Side-chain edits in a minibinder against ribonuclease H

The target is ribonuclease H from the Rhizobium/Agrobacterium group, an enzyme that cleaves the RNA strand of RNA-DNA hybrids. The site spans a strand running from Q32 to H41, the neighbouring W22, and helical surfaces at L51 to S63, E112 to R119 and R151. All structures and binding effects described here are computed predictions, and none comes from experiment.

Target sequence: MNDNLHIYVDGSFSSDTQTGGWAFVVYHNEIQIASASGRLHARSNGHTEILALLRALEWIAISKTGEDIVVWSDSHYVVDGCNRLLKIWRNNGWKRVVANPRERKRAIPDLEEWQAVDRTLADLTSTIIRWCKGHSGSTGNEEADKLASVRLLDSGT

Starting binder sequence: MKLEEIVKARRELQKEMVENSGFPRLVRRIRDPESDDPNKRVRITVERIDGAIHLEILEETLKDQ

Folding the sequences together gives this model.
Amino acid sequence: MNDNLHIYVDGSFSSDTQTGGWAFVVYHNEIQIASASGRLHARSNGHTEILALLRALEWIAISKTGEDIVVWSDSHYVVDGCNRLLKIWRNNGWKRVVANPRERKRAIPDLEEWQAVDRTLADLTSTIIRWCKGHSGSTGNEEADKLASVRLLDSGT
Amino acid sequence: MKLEEIVKARRELQKEMVENSGFPRLVRRIRDPESDDPNKRVRITVERIDGAIHLEILEETLKDQ
């Protein structure tokens, strides 16, 4: 009996317009039960990727399903951040760990977003973050990619 | 981006959607917590499509400048 929820997150970014899209899709027993997407001015591709994750974690917190949940990302930035760097940053007072004094004064990239991810994950006891290969034929990753990318094409103002 | 303001709005809309089965789509607009510009808003939409719940979060700029 496999009662896990599977959530696929992805971001999309256009540097020409500084427009970002993010999305996630939620599956239970291979049936999509929820999805989300958004568009914003974004700083980078990495920014959109962490926002997709954060919005998925917020969905989990709101939904209070009690299910074991796997969140899949094709972003090494997101996966390494969640599984390794958050602990390091938190234990170092949310400062960059570098020798250069000028660089040490700069904020961690996407600091506010990472702090929100850390706080949200602290309340989620059955959620794990795993890496998936992008464009590998996985339906969930492909759907998240499509939803995020469509947000960049929205010109219906 | 102020997580708590957006999360609160989403939570309220999702609860209302669940509690009021006749509503296929609910929309709420809040001031953009990331901006000092009073014309910047965030539109949050929760919509029921084919038994699934879909969420949309979009930045908006009011046009009366």
């Amino acid at each position: 009996m496999n009662d896990n929820l599977h959530i696929y997150v992805d971001g999309s970014f256009s540097s020409d317009t500084q427009t970002g899209g993010w999305a996630f899709v939620v599956y239970h027993n291979e049936i999509q039960i929820a999805s989300a997407s958004g568009r914003l001015h974004a700083r980078s591709n990495g920014h959109t990727e962490i926002l997709a994750l954060l919005r998925a974690l917020e969905w989990i917190a709101i939904s209070k399903t009690g299910e074991d949940i796997v969140v899949w990302s094709d972003s090494h930035y997101v996966v390494d951040g969640c599984n390794r760097l958050l602990k390091i940053w938190r234990n170092n007072g949310w400062k960059r760990v570098v020798a250069n004094p000028r660089e040490r004064k700069r904020a961690i990239p996407d600091l506010e977003e990472w702090q929100a991810v850390d706080r949200t994950l602290a309340d989620l006891t059955s959620t794990i973050i795993r890496w998936c290969k992008g464009h590998s034929g996985s339906t969930g990753n492909e759907e998240a990619d499509k939803l995020a990318s469509v947000r960049l094409l929205d010109s219906g103002t | 981006m102020k997580l708590e303001e957006i999360v609160k709005a989403r939570r309220e809309l999702q609860k209302e959607m669940v509690e009021n089965s006749g509503f296929p789509r609910l929309v709420r607009r809040i001031r953009d917590p990331e901006s000092d510009d009073p014309n910047k808003r965030v539109r949050i939409t929760v919509e029921r499509i084919d038994g699934a719940i879909h969420l949309e979060i979009l930045e908006e700029t009011l046009k009366d400048q």

The 65-residue starting binder cannot be placed on the target with confidence. Edits always refer to binder residues. Each variant is built on and compared with the baseline, the best design so far, and its edits are dropped unless it becomes the new baseline.

Variant 1. R11->I replaces a charged residue in the binder's first helix, with no established contacts, by a branched hydrophobic one. The edit is predicted to be neutral. The binding mode remains unresolved, leaving no contacts to interpret.

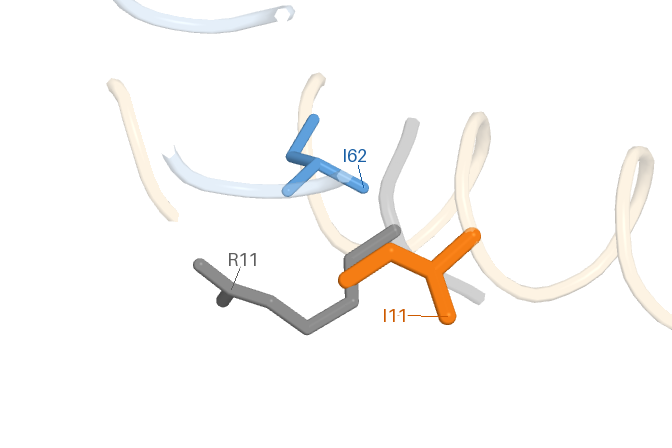
R11->I near target I62, with the old side chain in gray, the new one in orange and the target in blue. The close-ups each come from a single predicted structure, whose polar contacts are dashed; the description keeps to bonds found in a majority of the models.

Variant 2. E56->G and L58->M alter the binder's third strand, where neither original residue has a reliable partner. The variant ranks about level with the baseline. Binder G56 only grazes target S37, while M58 lies against target G38 and R39. The new packing may be offset by glycine's poor strand propensity.

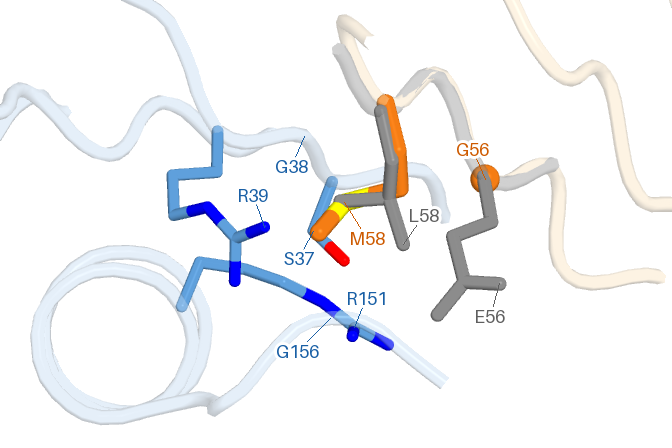
E56->G and L58->M with target S37, G38, R39 and R151.

Variant 3. E59->W exchanges an acid on the same strand, also without defined contacts, for a large aromatic residue. The predicted effect is negative. Neither design docks convincingly, so contacts cannot explain the loss.

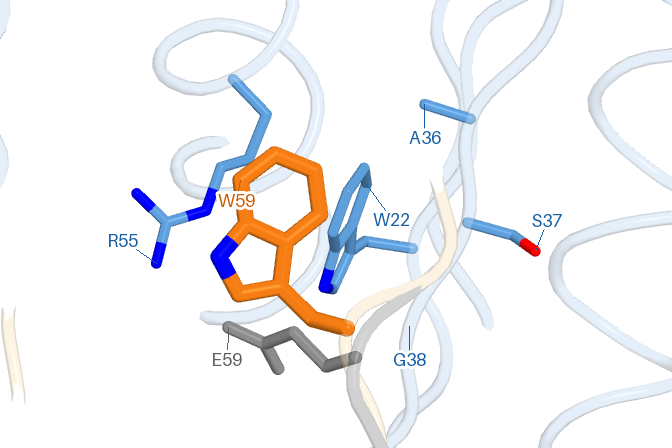
E59->W near target W22, S37, G38 and R55, with the old binder overlaid on the new pose.

Variant 4. L55->F enlarges a hydrophobic strand residue that has no known partner. Predicted affinity is essentially unchanged. The extra bulk does not settle the binder into a position on the target.

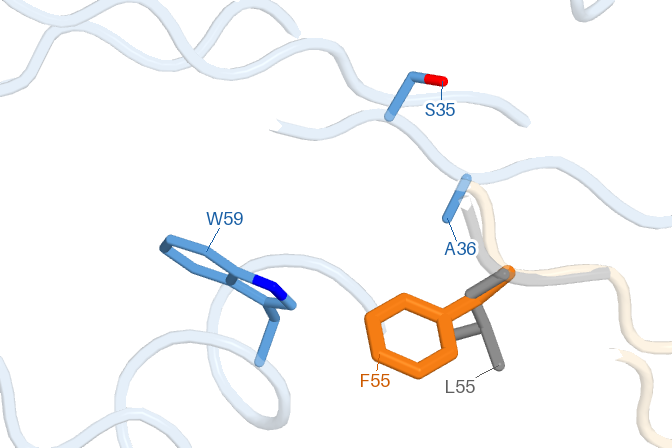
L55->F with target S35, A36 and W59.

Variant 5. A52->I lengthens a small side chain, so far without assigned contacts, near the start of the third strand. This edit is expected to enhance affinity, and the variant becomes the baseline. The binder now has a defined pose, with I52 against target A34. Isoleucine favors strand conformations and adds nonpolar surface, either of which may help the binder's strand pair with the target's.

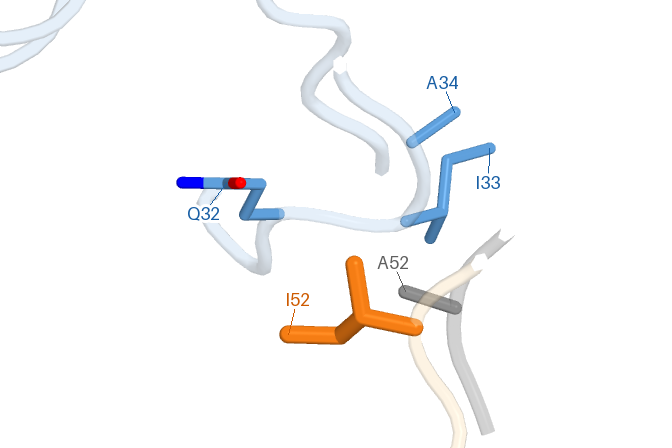
A52->I with target Q32, I33 and A34.

Variant 6. I53->L and L58->F are made together. Binder I53 has a backbone hydrogen bond with target S35, and L58 rests on target G38, R39 and R151. The pair is predicted to weaken binding, and the pose becomes uncertain again. Leucine's lower strand propensity or the bulk of phenylalanine could be responsible.

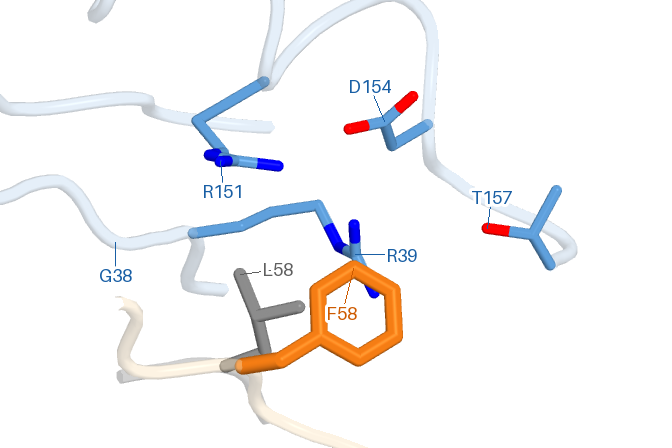
L58->F near target G38, R39 and R151, with the variant overlaid on the earlier design's pose.

Variant 7. L3->H and R10->M change the first helix, where L3 contacts target E58 and R10 contacts target W59 and I62. The variant ranks higher and takes over as the baseline. Binder H3 packs against target L54 and hydrogen-bonds to target R55, while M10 retains the I62 contact. Binder I6 also reaches target R55, and binder E34 approaches the like-charged target E112. The strand gives up the contact of I52 with target A34 and the backbone bond of E59 with target R39. Better seating of the helix may outweigh these costs, although neither edit can be credited alone.

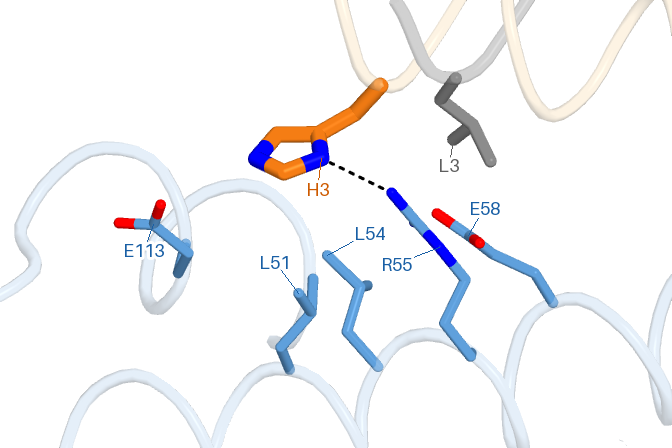
L3->H with target L54, R55, E58 and E113.

Variant 8. R11->K keeps the positive charge of a residue that now touches target I62. No appreciable change in affinity is predicted. Lysine makes the same contact, probably because both side chains offer an aliphatic stem.

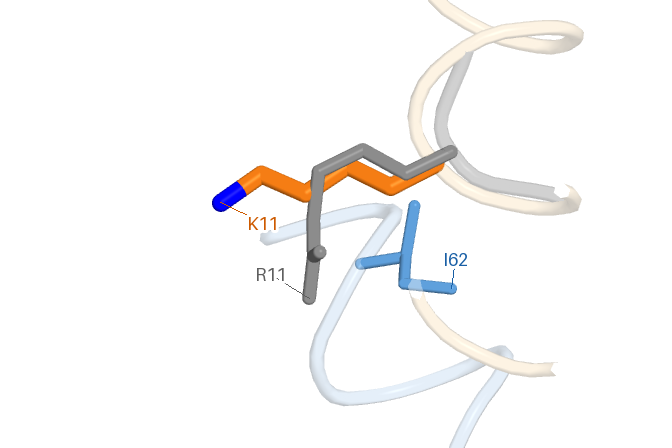
R11->K beside target I62.

Variant 9. V7->D and L58->F replace a valine lying against target E58 and the leucine on target G38, R39 and R151. The combination is predicted to be strongly deleterious, and no dependable pose remains. Aspartate would bring negative charge next to target E58 and is a poor helix former. Phenylalanine at binder position 58 again accompanies a loss, but it is not tested alone.

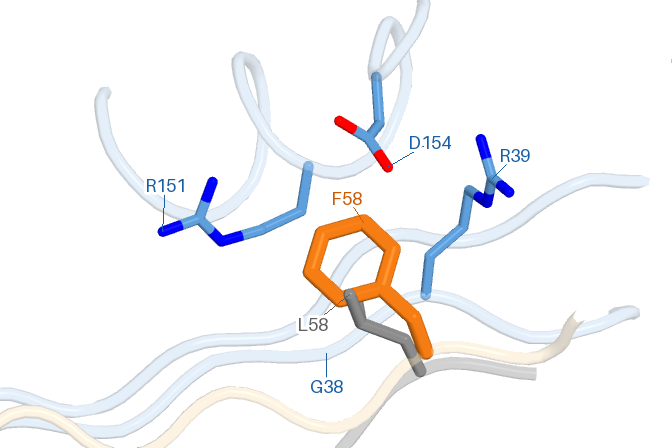
L58->F with target G38, R39, R151 and D154.

Variant 10. V7->F and L58->I act on the same two residues, which contact target E58 and the G38, R39 and R151 patch, respectively. The predicted effect is large and positive, giving a new baseline. Binder F7 spreads across target E58, A61 and I62, while I58 keeps the leucine's partners. Binder H3 adds packing and a hydrogen bond with target E113, and M10 reaches target E58. The ring probably fills space that valine leaves open, and isoleucine may stabilize the strand, but their shares are not separated.

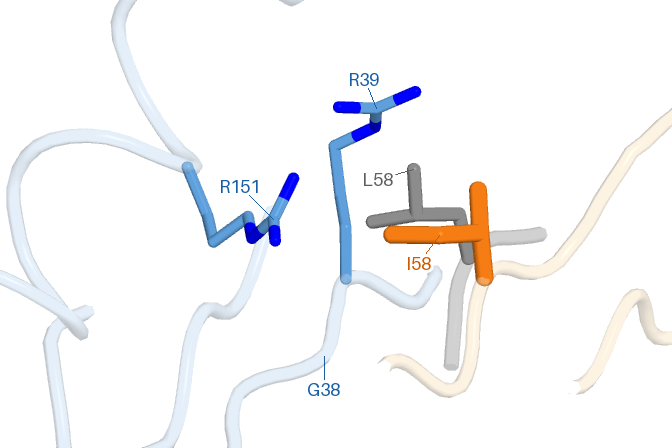
L58->I with target G38, R39 and R151.

Variant 11. E4->Y and E59->L remove two acids. Binder E4 forms a salt bridge with target R119. Binder E59 pairs with the backbone of target R39, packs on target L40 and hydrogen-bonds to the backbone of target H41. The variant ranks much lower. Y4 finds no lasting partner, while L59 keeps the backbone pairing and packs on L40 and H41 without the hydrogen bond to H41. The lost polar interactions probably outweigh this packing and a new contact between binder M1 and target R119.

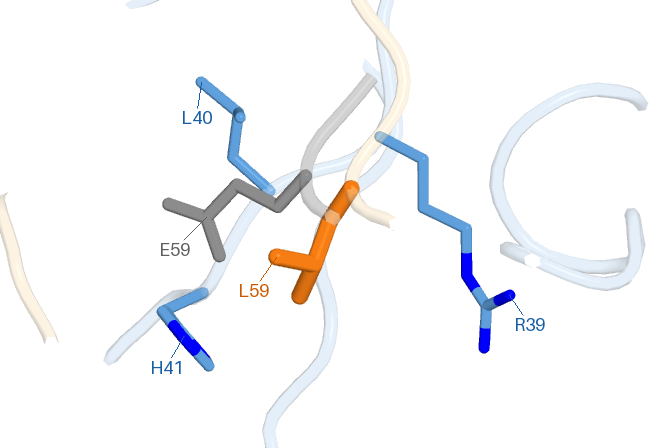
E59->L with target R39, L40 and H41.

Variant 12. F7->L, E34->D and I58->L are combined. Binder F7 covers target E58, A61 and I62, the loop residue E34 sits near target E112, and I58 lies on target G38, R39 and R151. These edits are expected to reduce affinity. L7 no longer reaches A61, and binder H3 loses its hydrogen bond to target E113. D34 preserves the charge repulsion and L58 preserves the packing partners. The smaller residue at position 7 is a plausible cause, though not an isolated one.

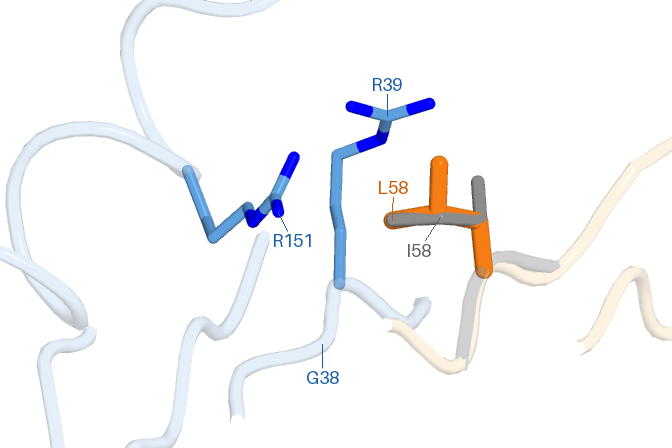
I58->L with target G38, R39 and R151.

Variant 13. I58->W puts the largest side chain in place of the isoleucine on target G38, R39 and R151. It is predicted to weaken binding sharply. Binder W58 keeps R39 but trades G38 and R151 for target D154 and G156, and binder E56 also loses its packing on R151. The indole appears too large for the space beside the target strand.

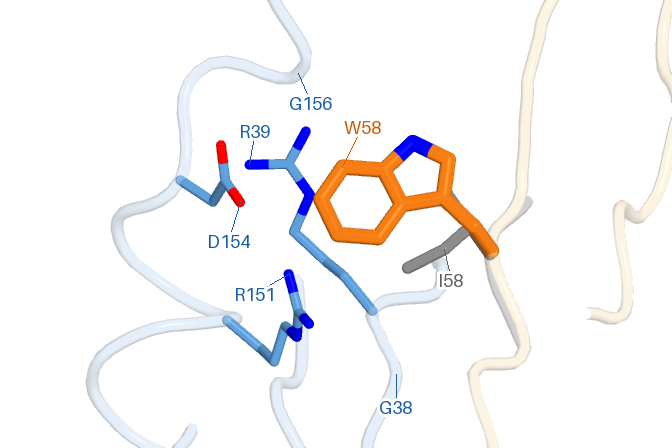
I58->W with target G38, R39, R151, D154 and G156.

Variant 14. F7->E substitutes an acid for the ring that spans target E58, A61 and I62. The variant ranks lower. Binder E7 touches only target E58, a contact that binder M10 now loses. This single edit supports the value of the ring, probably because glutamate covers less nonpolar surface and faces a like charge.

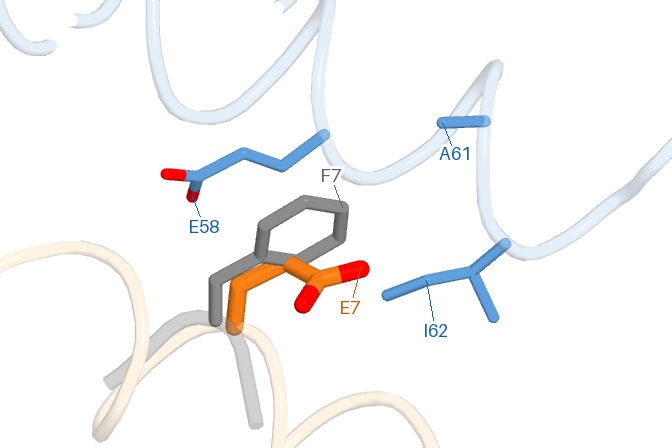
F7->E with target E58, A61 and I62.

Variant 15. H3->L restores the starting residue. The histidine packs against target L54, E113 and A116 and hydrogen-bonds to target R55 and E113. The reversion is expected to reduce affinity greatly, and the binder can no longer be placed reliably. Leucine cannot form those side-chain hydrogen bonds. An earlier baseline docks with L3, however, so the dependence on histidine may reflect the edits made since.

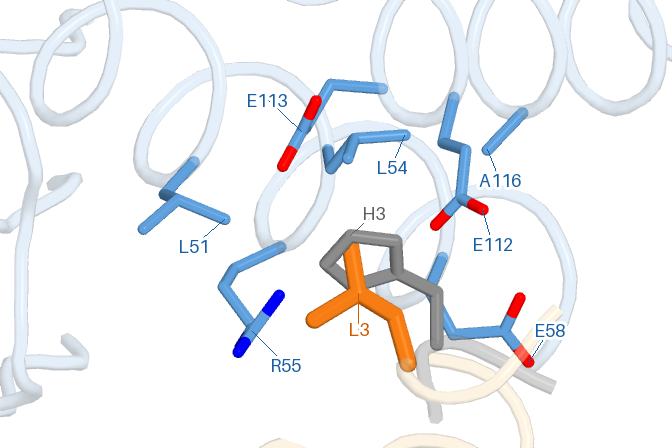
H3->L with target L54, R55, E113 and A116.

Variant 16. R11->K, Q14->M and F23->K are introduced together. Binder R11 and Q14 both touch target I62, Q14 also hydrogen-bonds to target S63, and the loop residue F23 has no persistent target contact. The set is predicted to be beneficial and is adopted as the baseline. M14 gives up the hydrogen bond but packs on target W59 and I62, while K11 stays on I62 and K23 has no stable partner. Since R11->K alone is predicted to be neutral in variant 8, methionine's nonpolar contact is a likely contributor, though an indirect effect of K23 remains possible.

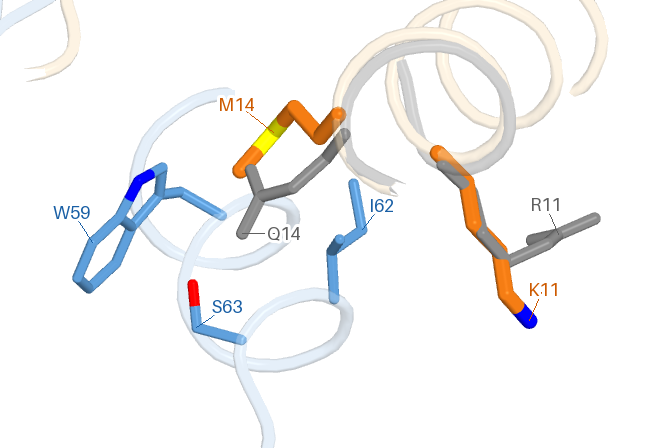
Q14->M and R11->K with target W59, I62 and S63.

Variant 17. E4->R, I57->K and E59->R introduce three positive charges. Binder E4 pairs with target R119, I57 packs on target W22 and makes backbone bonds with target S37 and R39, and E59 engages target R39, L40 and H41. The predicted effect is strongly negative, with no credible pose left. Likely causes are repulsion between binder R4 and target R119, a charge placed against W22, and loss of the acid that bonds to H41. Their contributions cannot be separated.

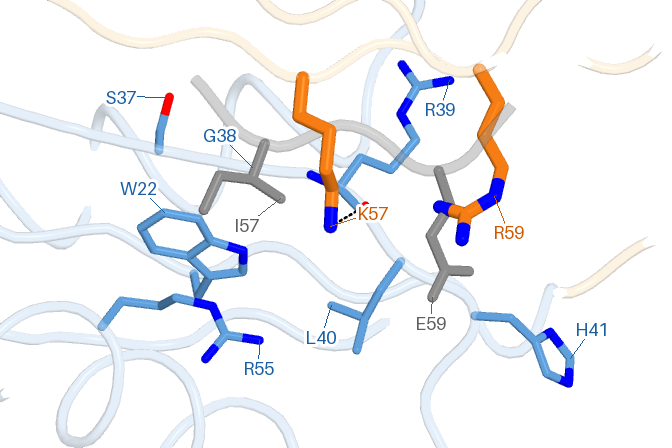
I57->K and E59->R with target W22, S37, R39, L40 and H41.

The best design overall is variant 16, which ranks far above the start and has a confidently predicted interface. It carries L3->H, V7->F, R10->M, R11->K, Q14->M, F23->K, A52->I and L58->I.

Final binder sequence: MKHEEIFKAMKELMKEMVENSGKPRLVRRIRDPESDDPNKRVRITVERIDGIIHLEIIEETLKDQ

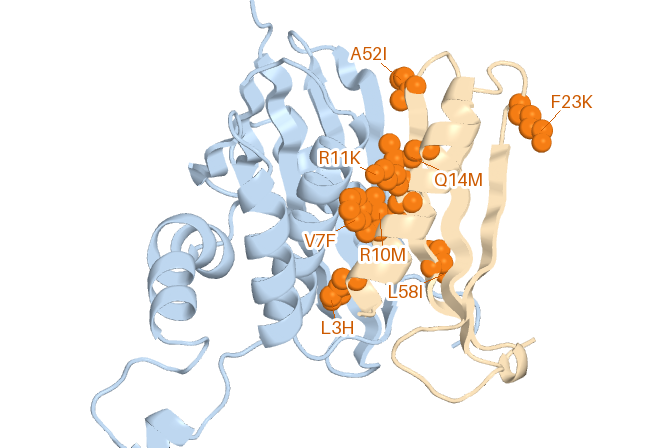
The final complex, with the target in pale blue, the binder in pale orange and side chains that differ from the start as orange spheres.

For this target, the predictions favor a binder that lays a helix against the target's helices and pairs a strand with target S35, S37 and R39. On the binder helix, they favor histidine at position 3 to hydrogen-bond with target R55 and E113, and an acid at position 4 opposite target R119. Phenylalanine at 7 and methionines at 10 and 14 cover the surface formed by target E58, W59 and I62, although the methionines are tested only alongside other edits. Position 11 accepts lysine or arginine.

On the binder strand, positions 53, 55, 57 and 59 supply the backbone pairing. The predictions favor isoleucine at 52 against target I33 and A34, and a medium-sized aliphatic residue at 58 against target G38, R39 and R151. The best design also retains I57 on target W22, E56 in a salt bridge with target R151, and E59 bonded to the backbone of target H41.

The predictions disfavor large aromatic residues at binder position 58, acids at 7 and leucine in place of H3. They also argue against replacing the acids at 4 and 59 or adding charge at 57, although that evidence comes mostly from combined edits.